A tyrosine stands at the start of a strand, just past a short alanine-proline loop, on the surface of our target, a DUF600 family protein. Nearby lie a second, largely nonpolar loop and helices bearing glutamates. Facing this site is a 69-residue minibinder. Every structure and every change in binding described here comes from computation, not measurement.

Target sequence: MSEKPTEMDTIDTMARALTAALPAGWREVSATYRVTAPYAELDASVVNAAGQSEQVDPLPDGLEGQFETLRLQMYQPGRGAWLTASLTITRAGRFSTDFDYEGEPSWSIPVSAEIYATDLAEFPREDEYIPAWLREKARNPR

Starting binder: MEEEIKKEVEENLDEFEDKEKFIEFLKEKVKNPEEALEIWLFYYKKKKEKGLLKPEQRLFKPEEFLKKQ

The predicted pose of the binder on its target:
């Protein structure tokens, strides 16, 4: 019997962190983690009692590390690691996750294609799992 | 100017293993997150070439730089 945390244990820890200090009456909270080996972005938003979206700021301590743990837990050699993950939790306790291995992350700043070449070196993918945009950018990084 | 910043980074790779020192350096030398990311990627590349990368130093978060007031 394994004593190491599972993917579900990690997600559960993240959900507890996200919900621990939300404004009274909150309805839904979402966190999105965009990541490559050298560069990552994390943001979160909450739907308040009035139904309005607010930025979660400050972000819970350790949330970034939990997303990193999850990425490593989910990594399969040759299949790569996801580039964007999201976690959404309702006040009723229902949650959903989404892991995007194929789409280019929506970064908040312009990024160098070097981040993608670096990520493929750290988390290799067999050719069939490399989308065309990723192959093109990683082949000719700036 | 940017070339001088990269040269200073390359000459001081060991000192910048302290991530707080590197973030402080970036806040003093660059004016926006795009420049900070460029310098970070240069640092990352140089550390990797020398086999000196550590797991904690493979991530750069723009909010760490944007907290400058």
């Amino acid at each position: 019997m394994s004593e190491k945390p599972t993917e579900m244990d990690t997600i559960d820890t993240m959900a507890r962190a996200l919900t621990a200090a939300l404004p009274a009456g909150w309805r839904e909270v979402s966190a999105t983690y965009r990541v490559t080996a050298p560069y990552a972005e994390l943001d979160a938003s909450v739907v308040n009692a009035a139904g309005q979206s607010e930025q979660v700021d400050p972000l819970p301590d350790g949330l970034e590390g939990q997303f990193e743990t999850l990425r490593l837990q989910m990594y399969q050699p040759g299949r790569g690691a996801w580039l964007t993950a999201s976690l959404t939790i309702t006040r009723a306790g229902r949650f959903s996750t989404d892991f995007d291995y194929e789409g280019e992350p929506s970064w908040s700043i312009p990024v160098s294609a070097e981040i993608y070449a670096t990520d493929l070196a750290e988390f290799p993918r067999e050719d069939e799992y490399i989308p065309a945009w990723l192959r093109e950018k990683a082949r000719n990084p700036r | 100017m940017e070339e001088e910043i990269k040269k200073e980074v390359e000459e001081n790779l060991d000192e910048f293993e302290d991530k707080e020192k590197f973030i402080e350096f970036l806040k003093e030398k660059v004016k926006n997150p795009e420049e900070a990311l460029e310098i970070w990627l240069f640092y990352y590349k140089k550390k990797k070439e020398k086999g000196l990368l550590k797991p904690e130093q493979r991530l750069f978060k723009p909010e760490e730089f944007l907290k400058k007031q």

The tyrosine is the target's Y39. At the outset, the binder's third helix runs past it, from the target's I109 to E122, while the following binder loop reaches the target's E64 and E68. Each trial mutates the binder and is compared with the baseline, the best design so far.

## Trial 1: Positions 58 and 59

Problem: Do R58H and L59K, in the binder's loop, weaken the interaction with the target?

Solution: No, the interaction is predicted to tighten. Binder L59 merely lay against the target's E68. Lysine forms a salt bridge with it, hydrogen-bonds to the target backbone at T36 and A37, and lies along P38, Y39 and A40. Position 58 stays peripheral, so lysine is the likelier cause, though it is not tested alone. Both mutations enter the baseline.

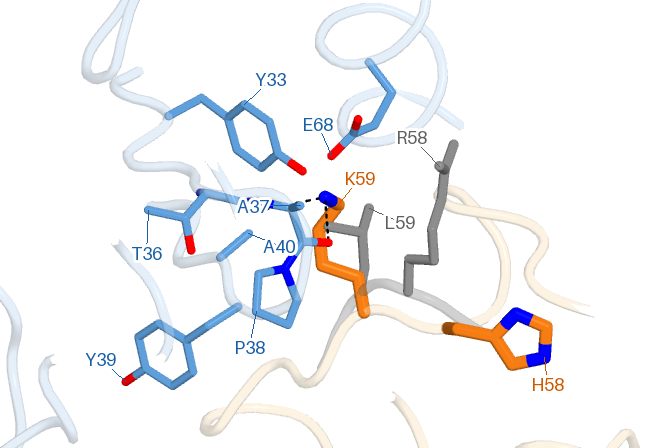
L59K and R58H near the target's T36, A37 and E68, with old side chains gray, new ones orange and target residues blue. The close-ups each come from a single predicted structure, whose polar contacts are dashed; a bond that most other predictions lack is treated as absent in the text.

## Trial 2: Positions 37 and 61

Problem: How would binding shift if the binder took on L37T in helix 3 and K61H in the loop?

Solution: It would likely weaken, so the baseline stands. Threonine keeps leucine's contact with the target's Y39 but misses V111. Histidine gains a hydrogen bond to the target's A40 backbone but, being mostly uncharged, gives up lysine's salt bridge with E64. Either loss could be responsible.

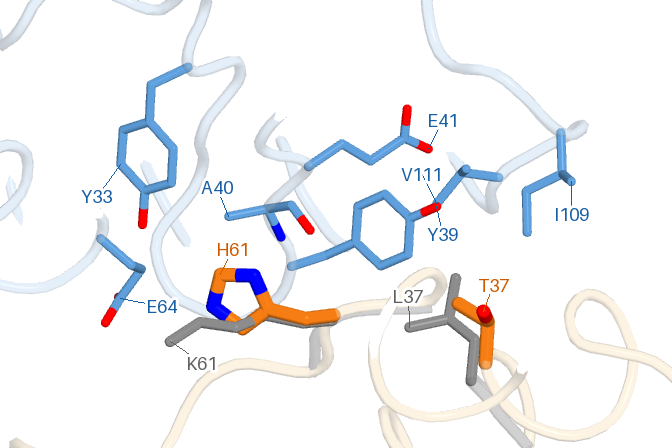
K61H and L37T with the target's Y39, A40, E64 and V111.

## Trial 3: Positions 38 and 41

Problem: Should we worry that E38R and L41A, both in helix 3, might wreck binding?

Solution: No, they are expected to enhance it. Binder E38 had no lasting contact, whereas arginine reaches the target's S112. Alanine still touches the target's P38 but gives up leucine's contacts with E114 and I115. Elsewhere, binder K6 pairs with E114, though binder E2 also comes near that like charge. Swapping negative for positive plausibly suits this acidic surface. Both mutations are kept.

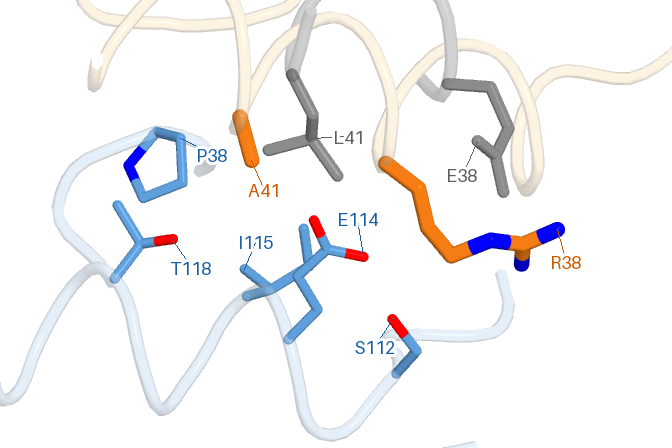
L41A and E38R with the target's P38, S112, E114 and I115.

## Trial 4: Positions 59 and 60

Problem: Do the loop mutations K59I and F60M improve complementarity with the target?

Solution: No, predicted binding worsens sharply. Isoleucine has no amino group to sustain lysine's bonds to the target's T36, A37 and E68. Methionine keeps the backbone hydrogen bond to the target's P38 and adds one to A40, but loses phenylalanine's contact with Y39. Nonpolar bulk seems a poor substitute for these interactions, and neither mutation is kept.

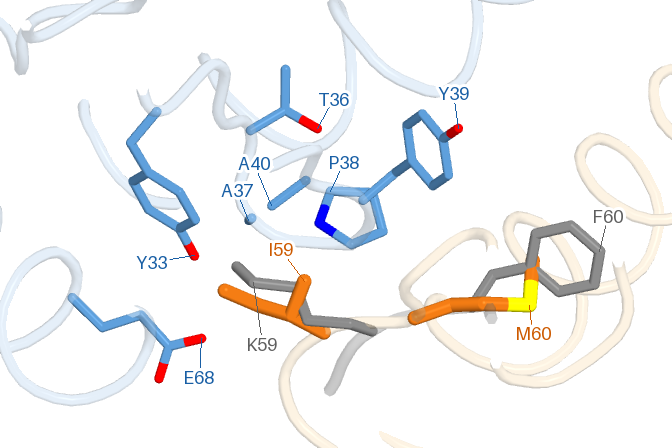
K59I and F60M with the target's T36, A37, Y39 and E68.

## Trial 5: Positions 37 and 44

Problem: If L37M and Y44N went into helix 3, would the complex be more or less stable?

Solution: Much less stable, by prediction, so the baseline holds. Methionine adds the target's V111 and S112 to leucine's contacts with Y39 and I115. But binder Y44 lay against the target's A37 and T118 and hydrogen-bonded to E122, while the shorter asparagine only grazes the surface. Losing the ring's reach is the likelier cost.

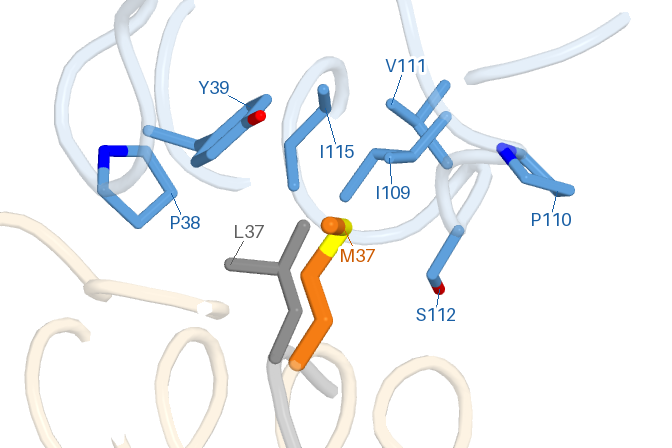
L37M with the target's Y39, V111, S112 and I115.

## Trial 6: Positions 2 and 60

Problem: Do E2N in helix 1 and F60Y in the loop weaken the interaction?

Solution: Yes, the modelled interaction weakens greatly, and both are dropped. Asparagine removes a negative charge near the target's E114, and tyrosine preserves phenylalanine's contacts with the target's P38 and Y39. Nothing in these contacts explains the decline.

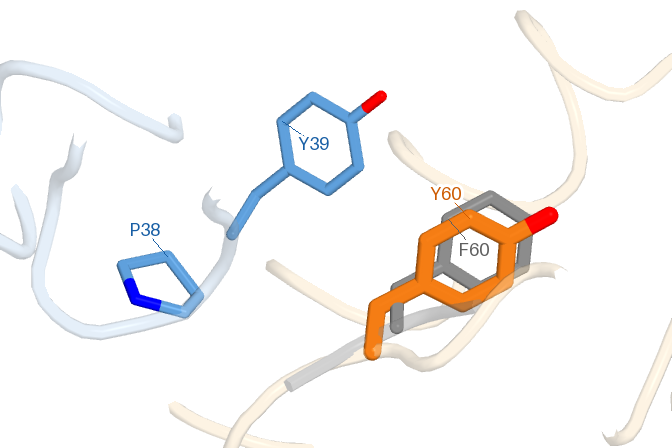
F60Y beside the target's P38 and Y39.

## Trial 7: Positions 60 and 62

Problem: How would binding shift with F60Q in the loop and P62D in helix 4?

Solution: It would probably weaken a great deal, leaving the baseline in place. Binder F60 and P62 both rested against the target's Y39, and polar replacements may suit that ring poorly. The variant cannot be placed reliably, so its contacts are unknown.

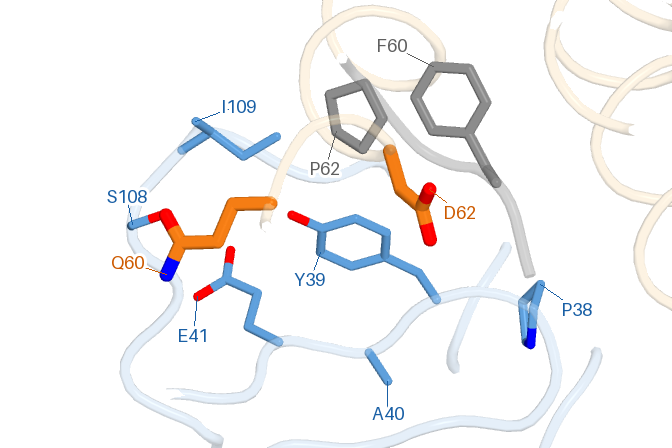
P62D and F60Q with the target's P38, Y39 and I109.

## Trial 8: Positions 37 and 38

Problem: Is there reason to fear that L37W and R38K, in helix 3, might spoil binding?

Solution: Yes, binding is predicted to worsen severely, and neither is adopted. Binder L37 sat against the target's Y39 and I115, with binder R38 against S112. Lysine conserves the charge, while tryptophan may be too bulky here, but there is no trustworthy arrangement to check this against.

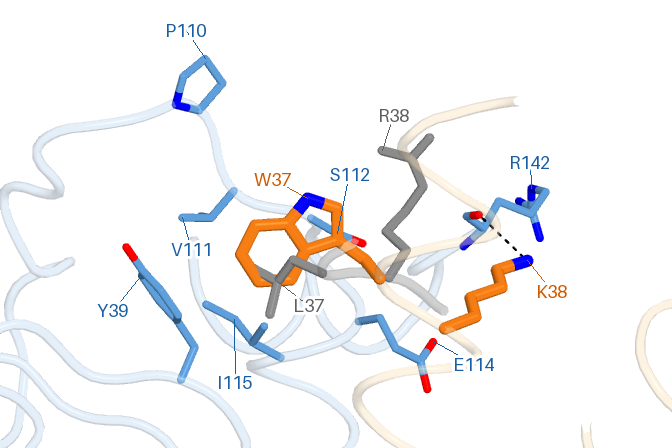
L37W and R38K with the target's Y39, S112 and I115.

## Trial 9: Positions 44 and 60

Problem: Do Y44E in helix 3 and F60R in the loop make a better match with the target?

Solution: No, computed binding is far worse, so the baseline stays. The binder loses the rings that met the target's T118 and Y39, and glutamate might repel the target's E122, formerly tyrosine's hydrogen-bond partner. With the variant's placement uncertain, this remains conjecture.

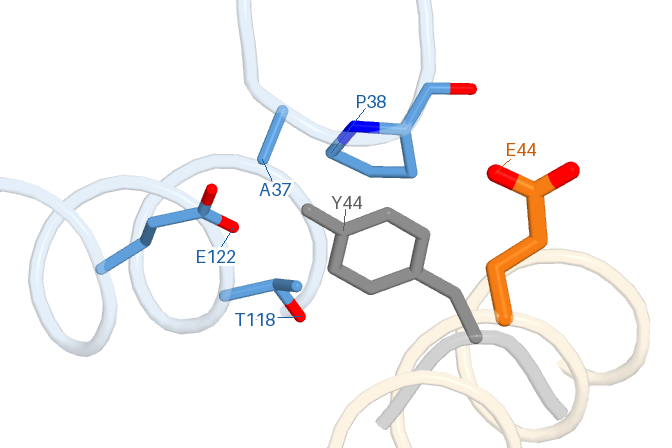
Y44E, overlaid on the baseline's pose, with the target's A37, T118 and E122.

## Trial 10: Positions 2 and 62

Problem: With E2W in helix 1 and P62E in helix 4, would the complex be more or less stable?

Solution: Less stable, the prediction says, and both are set aside. Tryptophan removes the like charge near the target's E114 but finds no partner, and binder K6 loses its salt bridge there. Glutamate only brushes the target's Y39, where proline's compact ring probably fits better.

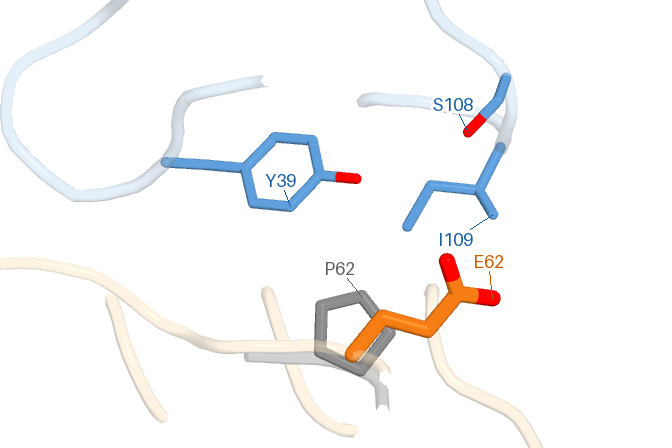
P62E near the target's Y39, S108 and I109.

## Trial 11: Positions 34 and 37

Problem: Do E34Q and L37T, both in helix 3, weaken the interaction?

Solution: No, it is predicted to tighten. Binder E34 simply touched the target's P110. Q34 forms a backbone-to-backbone hydrogen bond with it and also meets V111 and S112. Threonine keeps leucine's contact with the target's Y39, trades I115 for V111, and hydrogen-bonds to the S112 backbone. Binder R38 now reaches the target's E114 and bonds to the R142 backbone, though binder K6 loses its salt bridge.

L37T also appeared in trial 2, with a different partner and baseline, so its value may depend on context. Both mutations are carried forward.

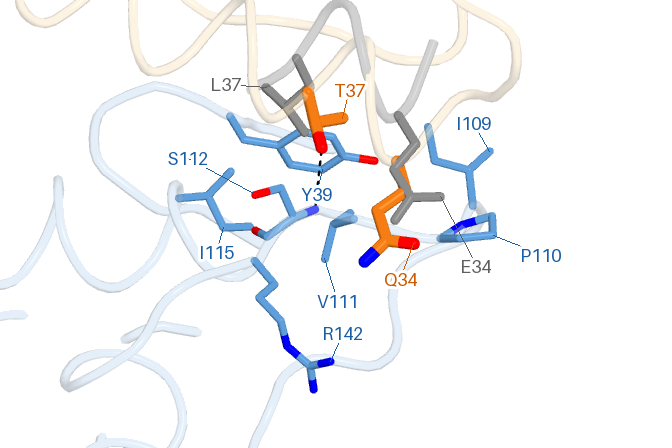
L37T and E34Q with the target's Y39, P110, V111 and S112.

## Trial 12: Positions 59 and 60

Problem: How would binding shift if the loop took on K59E and F60H?

Solution: It would likely weaken drastically, and the baseline remains. Glutamate loses all of lysine's lasting contacts, plausibly repelled by the target's E68. The binder shifts, and histidine hydrogen-bonds to the target's Y33 and E68, abandoning phenylalanine's backbone bonds to P38 and A40 and its place against Y39 and I109.

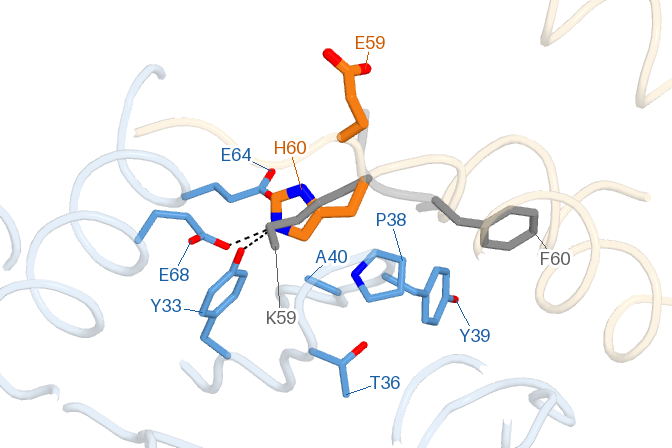
F60H and K59E with the target's Y33, Y39, A40 and E68.

## Trial 13: Positions 37 and 59

Problem: Should we worry about T37I in helix 3 and K59A in the loop?

Solution: Yes, binding is expected to suffer badly, so neither is kept. Isoleucine lacks threonine's hydroxyl, a likely link to the target's S112 backbone, and alanine cannot replace lysine's bonds to the target's T36, A37 and E68. These are inferences, since no dependable structure of the complex emerges.

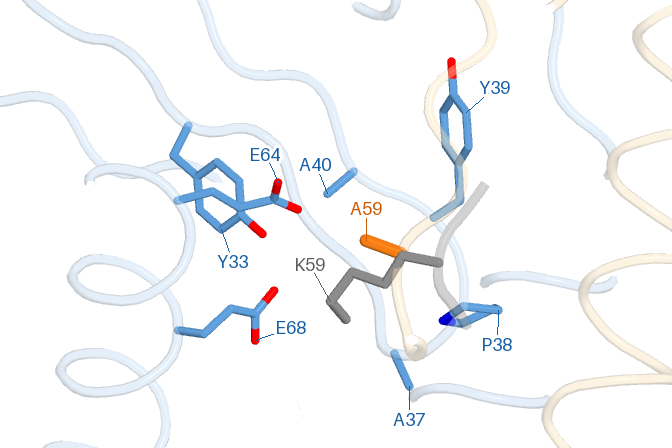
K59A with the target's A37, P38 and E68.

## Trial 14: Positions 56 and 60

Problem: Do the loop mutations E56R and F60R improve complementarity?

Solution: No, predicted binding worsens, and the baseline is retained. Binder E56 only skimmed the target's G65, whereas arginine forms a salt bridge with E68. But R60 holds none of phenylalanine's contacts, the binder moves, and its K59 loses the bonds to the target's T36 and A37. The new charge pair apparently cannot compensate.

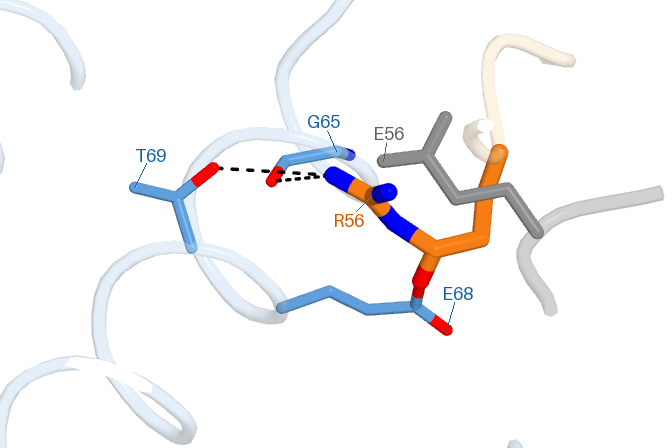
E56R with the target's G65, E68 and T69.

## Trial 15: Positions 56 and 60

Problem: If E56Q and F60V went into the loop, would the complex be more or less stable?

Solution: It is computed to be far less stable, and both are discarded. Glutamine gains a hydrogen bond to the target's T69. Valine only grazes the target's A40, losing phenylalanine's backbone bonds and its contacts with Y39 and I109. Being nonpolar seems insufficient at position 60.

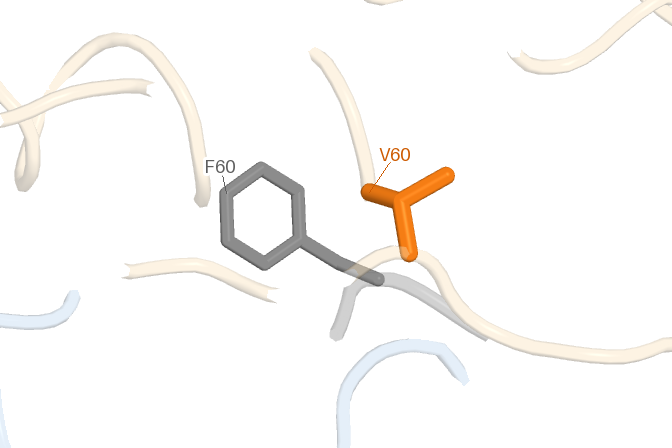
F60V, with the baseline binder overlaid on the new pose and no target residue near enough to draw.

## Trial 16: Positions 38 and 62

Problem: Do R38H in helix 3 and P62S in helix 4 weaken the interaction?

Solution: Yes, the modelled interaction weakens, so the baseline is unchanged. Histidine hydrogen-bonds to the target's S112 but loses arginine's bond to the R142 backbone and most of its charge beside E114. Serine hydrogen-bonds to the target's Y39 but gives up proline's contacts with E41 and I109. Binder F60 also loses the target's A40 and I109.

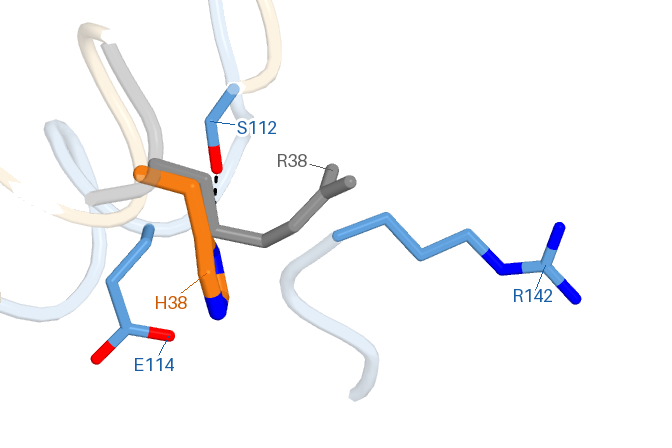
R38H with the target's S112, E114 and R142.

## Trial 17: Positions 58 and 62

Problem: How would binding shift with H58P in the loop and P62T in helix 4?

Solution: It would probably weaken considerably, and neither is adopted. Binder H58 had little contact to lose, though proline may constrain the loop. Threonine hydrogen-bonds to the target's Y39 but no longer meets E41. Binder F60 again loses the target's A40 and I109, suggesting that P62 helps position it.

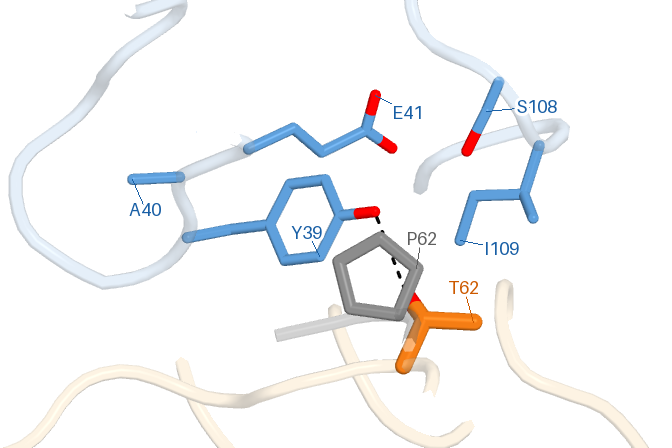
P62T with the target's Y39, E41 and I109.

## What this target wants

The best design comes from trial 11 and carries E34Q, L37T, E38R, L41A, R58H and L59K. It is predicted to bind far better than the starting binder, with a confidently modelled interface.

Final binder: MEEEIKKEVEENLDEFEDKEKFIEFLKEKVKNPQEATRIWAFYYKKKKEKGLLKPEQHKFKPEEFLKKQ

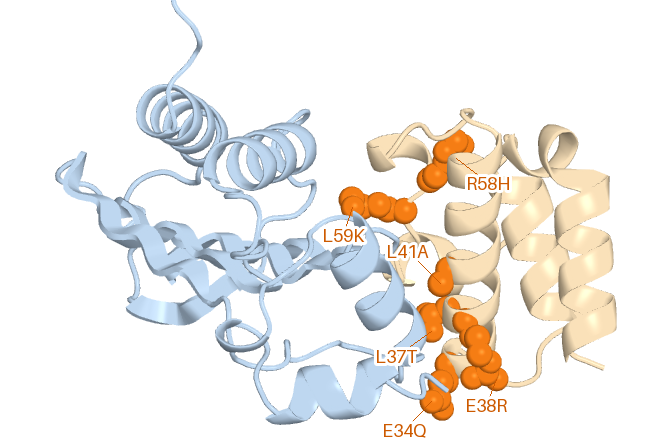
The final complex, with the target pale blue, the binder pale orange and side chains that differ from the start as orange spheres.

Because mutations come in pairs, individual roles are inferred. Around the target's Y39, the predictions favor lysine at binder position 59, joining the T36 and A37 backbone to E68, and phenylalanine at 60, lying against Y39 and I109 while its backbone bonds to P38 and A40. They favor proline at 62 beside the same tyrosine.

Along helix 3, they favor neutral, polar Q34 and T37 together against the target's P110 to S112, arginine at 38 beside a small residue at 41, and tyrosine at 44 spanning the target's A37 to E122. Positive charges meet the acidic rim, with binder K45, K48 and K61 pairing with the target's E114, E122 and E64, respectively.

The predictions argue against removing the lysine at 59, replacing the rings at 44 or 60, putting polar residues at 62, or facing the target's glutamates with acidic side chains. An added hydrogen bond or salt bridge seems a poor trade when it comes with the loss of those anchors.